# Tuning a nanobody against an MmcQ/YjbR family protein

Target, an MmcQ/YjbR family DNA-binding protein from Agromyces: MAVIDDVQALGAELERSYHATVRGRLKFRVGQMVYVAFSLDQRVMGFAFPKEERAALVAGNPRKFQMPSDSDLRFNWVHADLVALEPAEARELVVDAWRMVVPAKISRAYDLAHPAGPQ

Starting nanobody, numbered sequentially along the chain: QVQLQESGGGLVQPGGSLRLSCAASGFDFRNRRRYWVRQAPEKGLEWVSTISRRSLLIYYKDSVKGRFTVSRDNAKNTLYLQMNSLKPEDAAQYYCATPKGGGSIDNIYRGQGTQVTVSS

Backbone model:
């Protein structure tokens, strides 16, 4: 299963989350907030990420992540190359992006329903 | 009751090393990314390092990169920070932290912290 199919299934499970397609680009939303968006060729995943940490993420992992476009620098947003992500890594990024756009109690309810196993 | 308890702080000379630990109870932080943050006197809370749930993503504030190593043991619900080549500017109260929601350091679970002092 391709990483994008896996994260699409994940996004459909997350509370208040829904998919939208805008000008051919798949997006995951909560209300009016986009927390994941894919490029037209589906090679790049943009996702909500704290802008204070973004430069450090990219600098430490430059094969996986890139800074967003200049027009998006003001937002909590970063890009990932989907082929560089392991499926488990991509799932964690999507859940954390969703946590940024839902109330803490909903994020907490997710943790209770999905207890962490040994890693 | 949610509890985070940092330990391992102390006084070291410049160039010295310390290993901080953070034990968590009352809340399962294993499904969350974890932070180390610090606060120097008269300064705000400063992000230091992040580690993801499965340790697949680890990143650092530029000034500590190459000197600090974060790790986690999910079976023990424990977070670590190995600090090498310590400098006077690293002196601070250090906290293990986790975002309550969206990943802002302004809204976090944290403990009481552990003091790191670097003096010649």
């Amino acid at each position: 299963m391709a990483v994008i199919d896996d994260v699409q299934a994940l996004g459909a499970e997350l509370e208040r989350s829904y998919h939208a397609t805008v000008r051919g680009r798949l997006k995951f939303r909560v209300g009016q907030m986009v927390y994941v968006a894919f490029s037209l060729d589906q090679r790049v995943m943009g996702f909500a990420f704290p802008k204070e940490e973004r430069a450090a993420l990219v600098a430490g992992n430059p094969r996986k992540f890139q800074m967003p476009s200049d027009s998006d620098l003001r937002f909590n947003w970063v890009h990932a190359d989907l082929v560089a992500l392991e499926p488990a890594e991509a799932r964690e990024l999507v859940v954390d992006a969703w946590r940024m756009v839902v109330p803490a109690k909903i994020s907490r309810a997710y943790d209770l329903a999905h207890p962490a196993g040994p890693q | 009751q949610v509890q985070l308890q940092e330990s391992g702080g102390g006084l070291v000379q410049p160039g010295g090393s310390l290993r901080l630990s953070c034990a968590a109870s009352g809340f399962d932080f294993r499904n969350r990314r974890r932070y180390w943050v610090r606060q120097a006197p008269e300064k705000g809370l400063e992000w230091v390092s992040t580690i993801s749930r499965r340790s697949l993503l680890i990143y650092y504030k530029d000034s500590v990169k190459g000197r600090f190593t974060v790790s986690r043991d999910n079976a023990k619900n424990t977070l670590y920070l190995q600090m090498n080549s310590l400098k006077p500017e690293d002196a601070a109260q250090y906290y293990c932290a986790t975002p309550k929601g969206g990943g802002s350091i302004d809204n976090i679970y944290r403990g009481q912290g552990t003091q790191v002092t670097v003096s010649s």

None of these binders was made or assayed; their structures and binding effects are all computed.

## Step 1: R33I

Arg33, in the binder's CDR1, only grazes target Phe49, Pro50 and Asp96. With isoleucine there, predicted affinity falls sharply, so the starting sequence remains the working design.

The model cannot place this variant on the target with confidence. Arginine's faint contacts do not explain so large an effect, though its charge may suit the acidic surface.

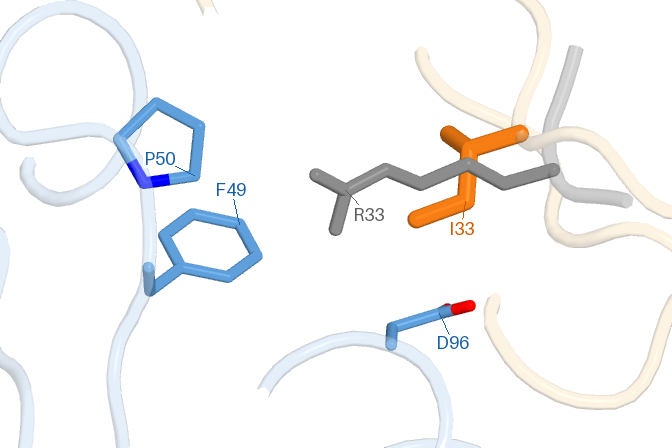
R33I near target Phe49, Pro50 and Asp96, with the old side chain gray, the new one orange and target residues blue. In every panel, a dashed line is a polar contact in that particular model; the text follows the consensus of the predictions, so the two can differ.

## Step 2: D28P and R32Q

In CDR1, Asp28 brushes target Ala116, while Arg32 forms a salt bridge with target Asp111 and lies against the like-charged Arg99. The double substitution is predicted to improve binding and becomes the working design.

Pro28 rests on target Asp111 and Leu112, and Gln32 hydrogen-bonds to Asp111, which binder Asn31 now engages too. Proline may stiffen the loop and glutamine may ease repulsion, but this step cannot separate their effects.

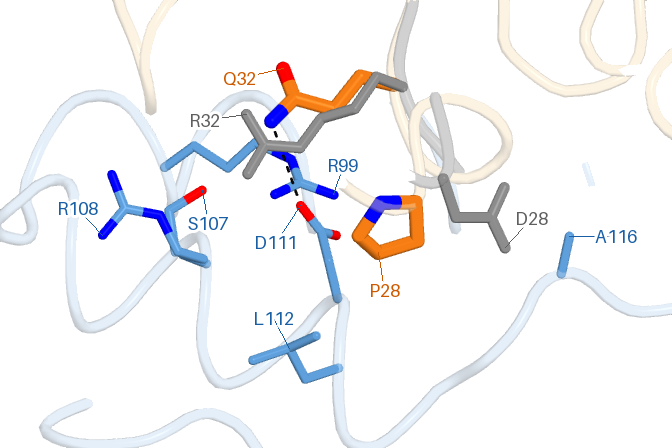
D28P and R32Q with target Arg99, Asp111, Leu112 and Ala116.

## Step 3: F27Q and S104K

Binder Phe27 lies against target Arg108 and Asp111, and Ser104, in CDR3, against target Pro50. With both replaced, the nanobody is much less likely to bind, by the model, and neither substitution is kept.

Gln27 hardly reaches Arg108, and Lys104 finds no lasting partner. Losing either the aromatic ring's broad surface or the small serine's fit could be responsible.

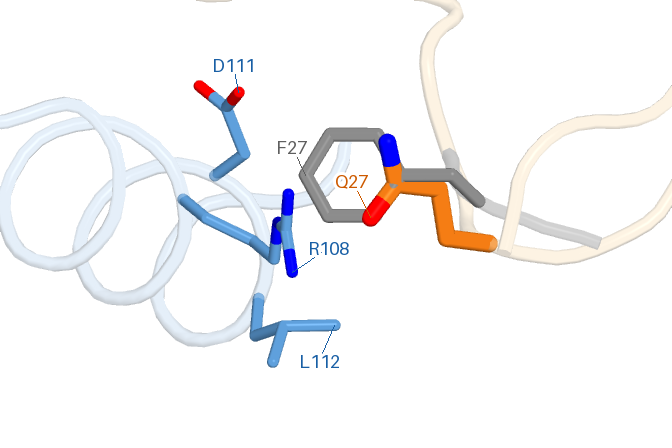
F27Q beside target Arg108, Asp111 and Leu112.

## Step 4: P28T

Threonine replaces binder Pro28, which sits on target Asp111 and Leu112. The variant is predicted to bind more weakly, so proline stays.

Thr28 loses Leu112 and only skims Asp111. This single substitution shows that proline contributes in the model, probably through its ring's packing and its restraint of the backbone.

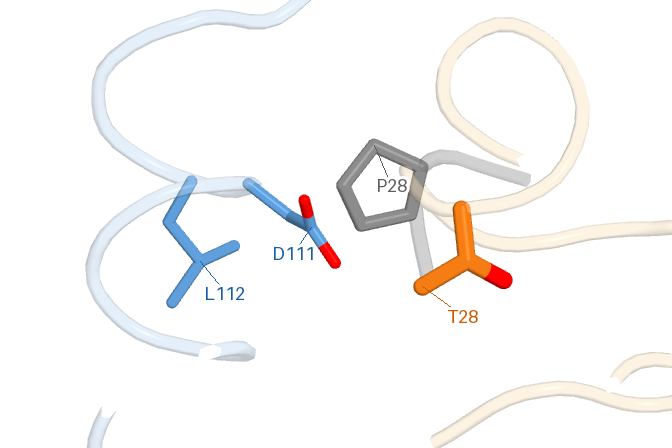
P28T next to target Asp111 and Leu112.

## Step 5: Q32R and I108L

Binder Gln32 hydrogen-bonds to target Asp111, whereas Ile108, in CDR3, has no stable target contact. After both substitutions, predicted affinity is about the same, and the working design stands.

Leu108 is also unengaged. Arg32 regains the Asp111 salt bridge and bonds to target Ser107, but again crowds the positive Arg99. These effects may cancel, which would suggest that Pro28 supplies much of the gain in step 2.

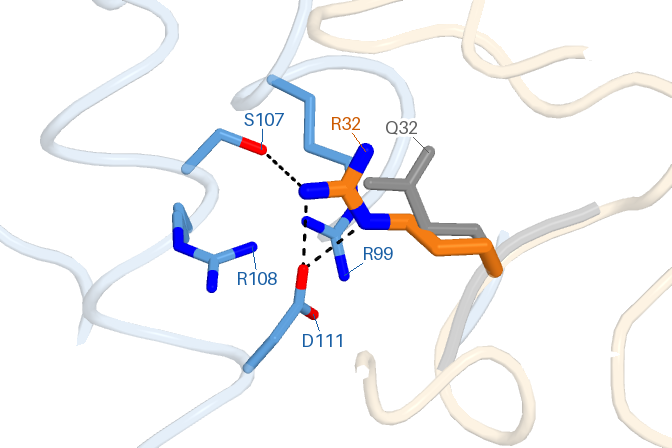
Q32R among target Arg99, Ser107, Arg108 and Asp111.

## Step 6: R30I

Binder Arg30 leans on target Ala116. Isoleucine here leaves predicted binding essentially unchanged and is not adopted.

Ile30 meets the same alanine, so this contact seems to need some hydrocarbon surface but no charge.

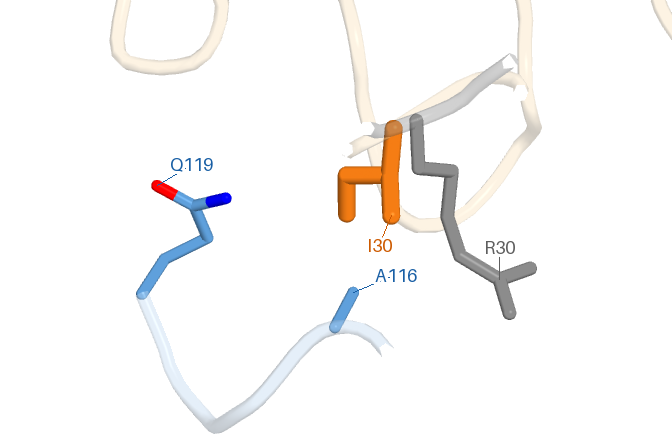
R30I with target Ala116 and Gln119.

## Step 7: P28T and Q32R

Binder Pro28 contacts target Asp111 and Leu112, and Gln32 bonds to Asp111. Changing both is predicted to impair binding, and the pair is dropped.

Thr28 keeps Asp111 but loses Leu112, while Arg32 again bridges to Asp111 close to target Arg99. Read with steps 4 and 5, this points to the missing proline as the likely cost.

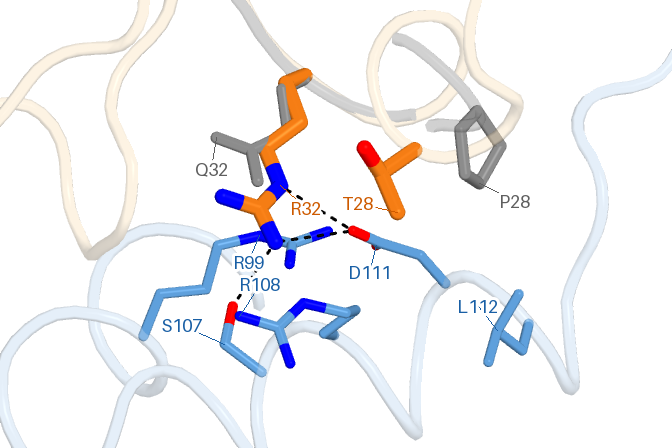
P28T and Q32R near target Arg99, Ser107, Asp111 and Leu112.

## Step 8: R33L and L56H

Binder Arg33 lightly touches target Pro50, Glu53 and Asp96; Leu56, in CDR2, covers target Ala88 and Glu89. Predicted affinity falls steeply with these substitutions, and both are discarded.

Leu33 makes no persistent contact, and His56 retains only Glu89. Binder Asn31 also loses its bonds to target Arg99 and Asp111. Removing Arg33 may unsettle CDR1, which would fit step 1, although His56 could share the blame.

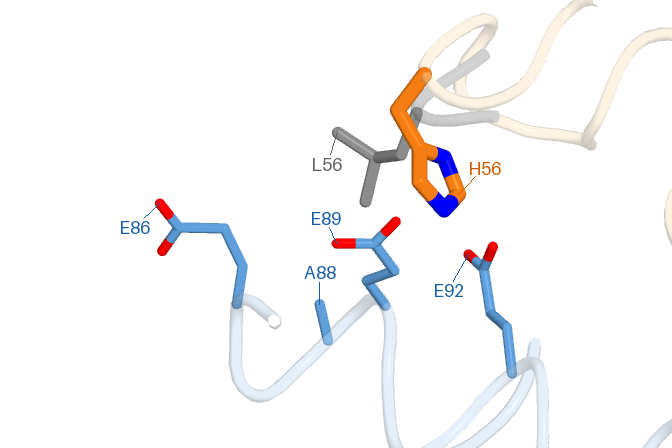
L56H beside target Glu86, Ala88, Glu89 and Glu92.

## Step 9: N31K and Q32E

Binder Asn31 bonds through its backbone to target Arg99, and also to the backbone of target Asp111, His114 and Ala116. Its neighbor Gln32 bonds to Asp111. The double variant is predicted to bind far more weakly and is set aside.

Lys31 loses that whole network. Glu32 gains a salt bridge to Arg99 but brings negative charge near target Glu92 and Asp96. Lost bonds and new repulsion plausibly outweigh the bridge.

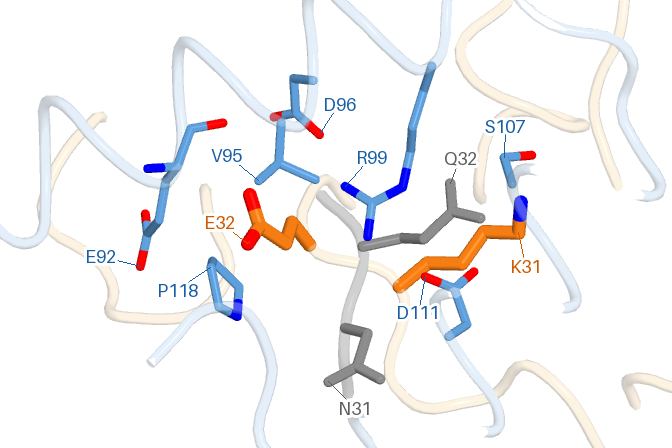
N31K and Q32E among target Glu92, Asp96, Arg99 and Asp111.

## Step 10: Y35Q and S52M

Binder Tyr35 both presses against and hydrogen-bonds to target Glu53, while binder Ser52 just reaches target Glu92. The substituted nanobody is less likely to bind, by the model, so the working design is unchanged.

Gln35 preserves the bond without the packing. Met52 settles on Glu92, but binder Arg54 loses its packing there. Either the missing ring or methionine's bulk may be the cause.

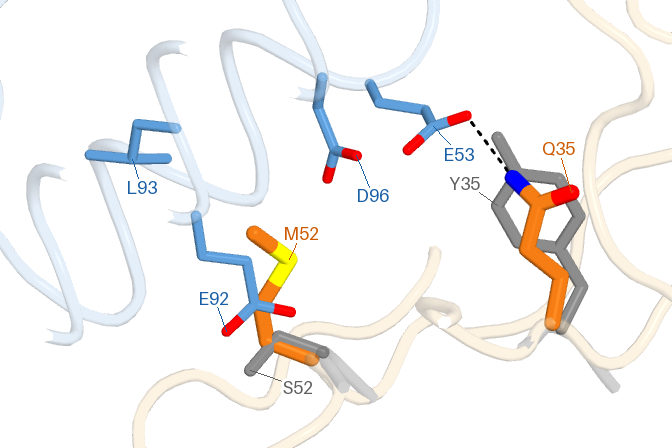
Y35Q and S52M with target Glu53, Glu92, Leu93 and Asp96.

## Step 11: R53Q

In the working design, Arg53 of CDR2 makes only glancing contact with target Glu92 and Ala116. With glutamine, predicted affinity rises, and the substitution is carried forward.

Gln53 nestles against Glu92 and hydrogen-bonds to target Asp96. Even beside acidic residues, a shorter neutral side chain that fits can apparently do more than a loosely placed positive one.

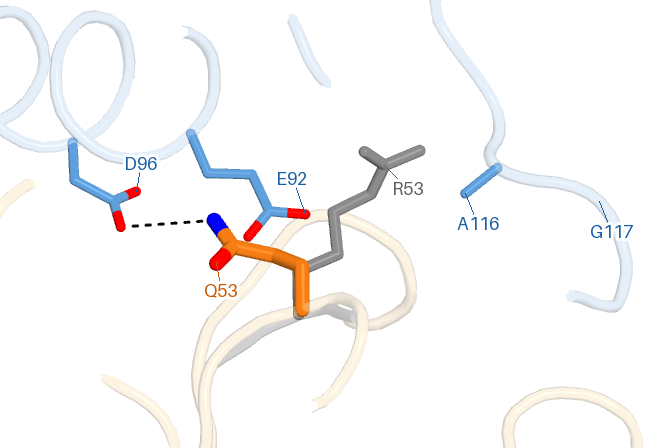
R53Q near target Glu92, Asp96 and Ala116.

## Step 12: N31H and G101T

Binder Asn31 bonds to target Arg99 and His114 and lies on Asp111. Gly101, in CDR3, skirts target Arg99, Ala104 and Ser107. Replacing the two is predicted to impair binding severely, and neither change is retained.

His31 keeps the His114 bond and adds packing along the target's tail, but loses the Arg99 bond. Thr101 touches Ala104 and forms a backbone bond with target Met100. The contacts alone explain this outcome poorly; larger residues may strain loops that rely on asparagine's or glycine's backbone freedom.

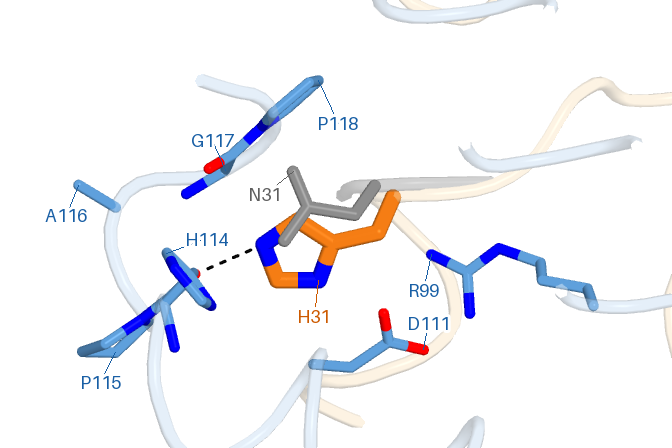
N31H with target Arg99, Asp111, His114, Gly117 and Pro118.

## Step 13: Y35L and I58P

Binder Tyr35 holds target Glu53 by packing and a hydrogen bond, and Ile58, in CDR2, brushes target Asn61. By the model, this variant is far less likely to bind, and it goes no further.

Leu35 has no hydroxyl to offer Glu53 and scarcely meets it, while Pro58 has no stable partner. Binder Gln53, Leu56 and Leu57 all lose contacts, suggesting that proline also distorts CDR2.

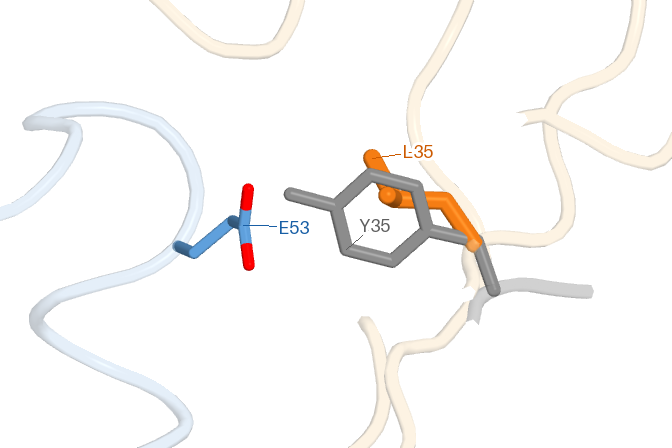
Y35L beside target Glu53.

## Step 14: I58Y and D106Y

Binder Ile58 grazes target Asn61, and Asp106, in CDR3, has no lasting target contact. With tyrosine at both positions, the nanobody is predicted to bind more tightly and becomes the working design.

Tyr58 still only grazes Asn61, but Tyr106 lies against target Glu52. Trading a negative charge for an aromatic ring beside a glutamate is a plausible explanation, though neither substitution is tested alone.

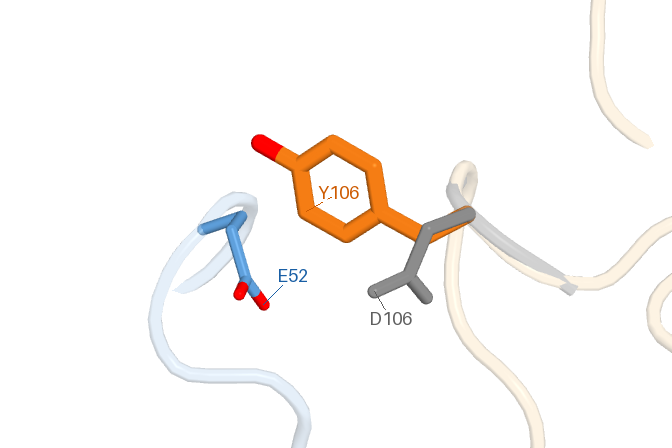
D106Y next to target Glu52.

## Step 15: L56Y

Binder Leu56 rests on target Ala88 and Glu89. Predicted affinity holds roughly level with tyrosine, so leucine remains.

Tyr56 keeps both contacts and extends to target Glu86. The site appears to have room for a ring without rewarding the extra surface.

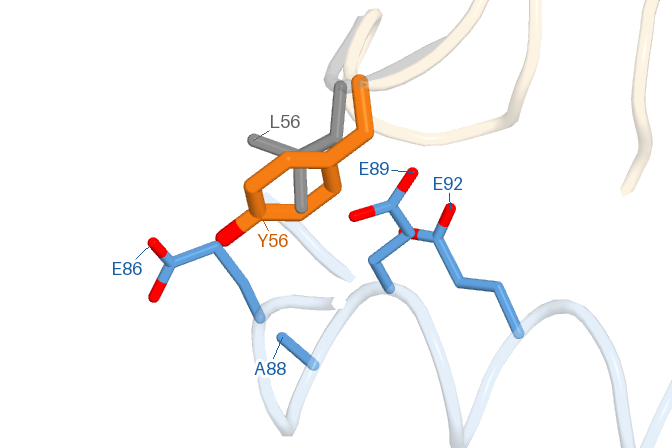
L56Y with target Glu86, Ala88 and Glu89.

## Step 16: Y59N and G101N

Tyr59, in CDR2, hydrogen-bonds to target Glu53 and spans target Glu53, Ala56 and Leu57. Binder Gly101 faintly contacts target Arg99, Ala104 and Ser107. With two asparagines, predicted affinity falls a long way, and both are rejected.

Asn59 only skims the helix, while Asn101 meets Ala104. Binder Thr50 loses its bond to Glu53, and binder Gly102 its backbone bond to Arg99. With losses near both sites, either substitution could be to blame.

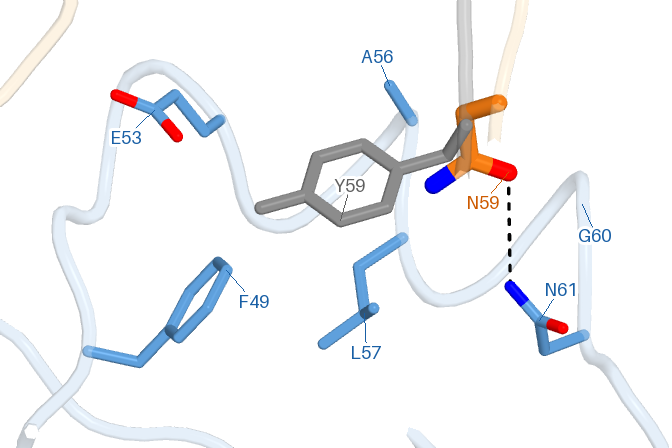
Y59N near target Glu53, Ala56, Leu57, Gly60 and Asn61.

## The final design

The best design, from step 14, carries D28P, R32Q, R53Q, I58Y and D106Y. Its interface is modelled with confidence, and it is predicted to bind far more tightly than the start.

Final sequence: QVQLQESGGGLVQPGGSLRLSCAASGFPFRNQRRYWVRQAPEKGLEWVSTISQRSLLYYYKDSVKGRFTVSRDNAKNTLYLQMNSLKPEDAAQYYCATPKGGGSIYNIYRGQGTQVTVSS

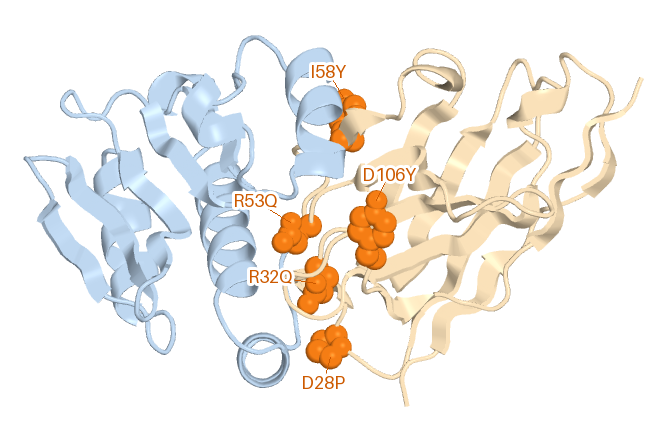
The final complex, with the target pale blue, the binder pale orange and side chains that differ from the start as orange spheres.

## What this target wants from a binder

Along the target's C-terminal helix and tail, the predictions favor ring-shaped side chains at binder Phe27 and Pro28, with a compact hydrogen-bonding Asn31. Binder position 30 accepts arginine or isoleucine, and position 32 appears to accept glutamine or arginine.

Around target Glu53, they favor aromatic packing combined with hydroxyl groups, supplied by binder Tyr35, Trp47, Thr50 and Tyr59. Near target Glu92 and Asp96, neutral Gln53 is preferred alongside the salt-bridging Arg54, and binder position 56 takes leucine or tyrosine. In CDR3, the favored arrangement has Gly102 bonding to the backbone of target Arg99, a small Ser104 on target Pro50, and Tyr106, introduced together with Tyr58, on target Glu52.

The predictions argue against aliphatic replacements for binder Arg33 and against losing Pro28. On the less certain evidence of paired substitutions, they also discourage removing the rings at binder positions 27, 35 and 59, enlarging Asn31 or Gly101, and placing an acid at 32 or proline at 58.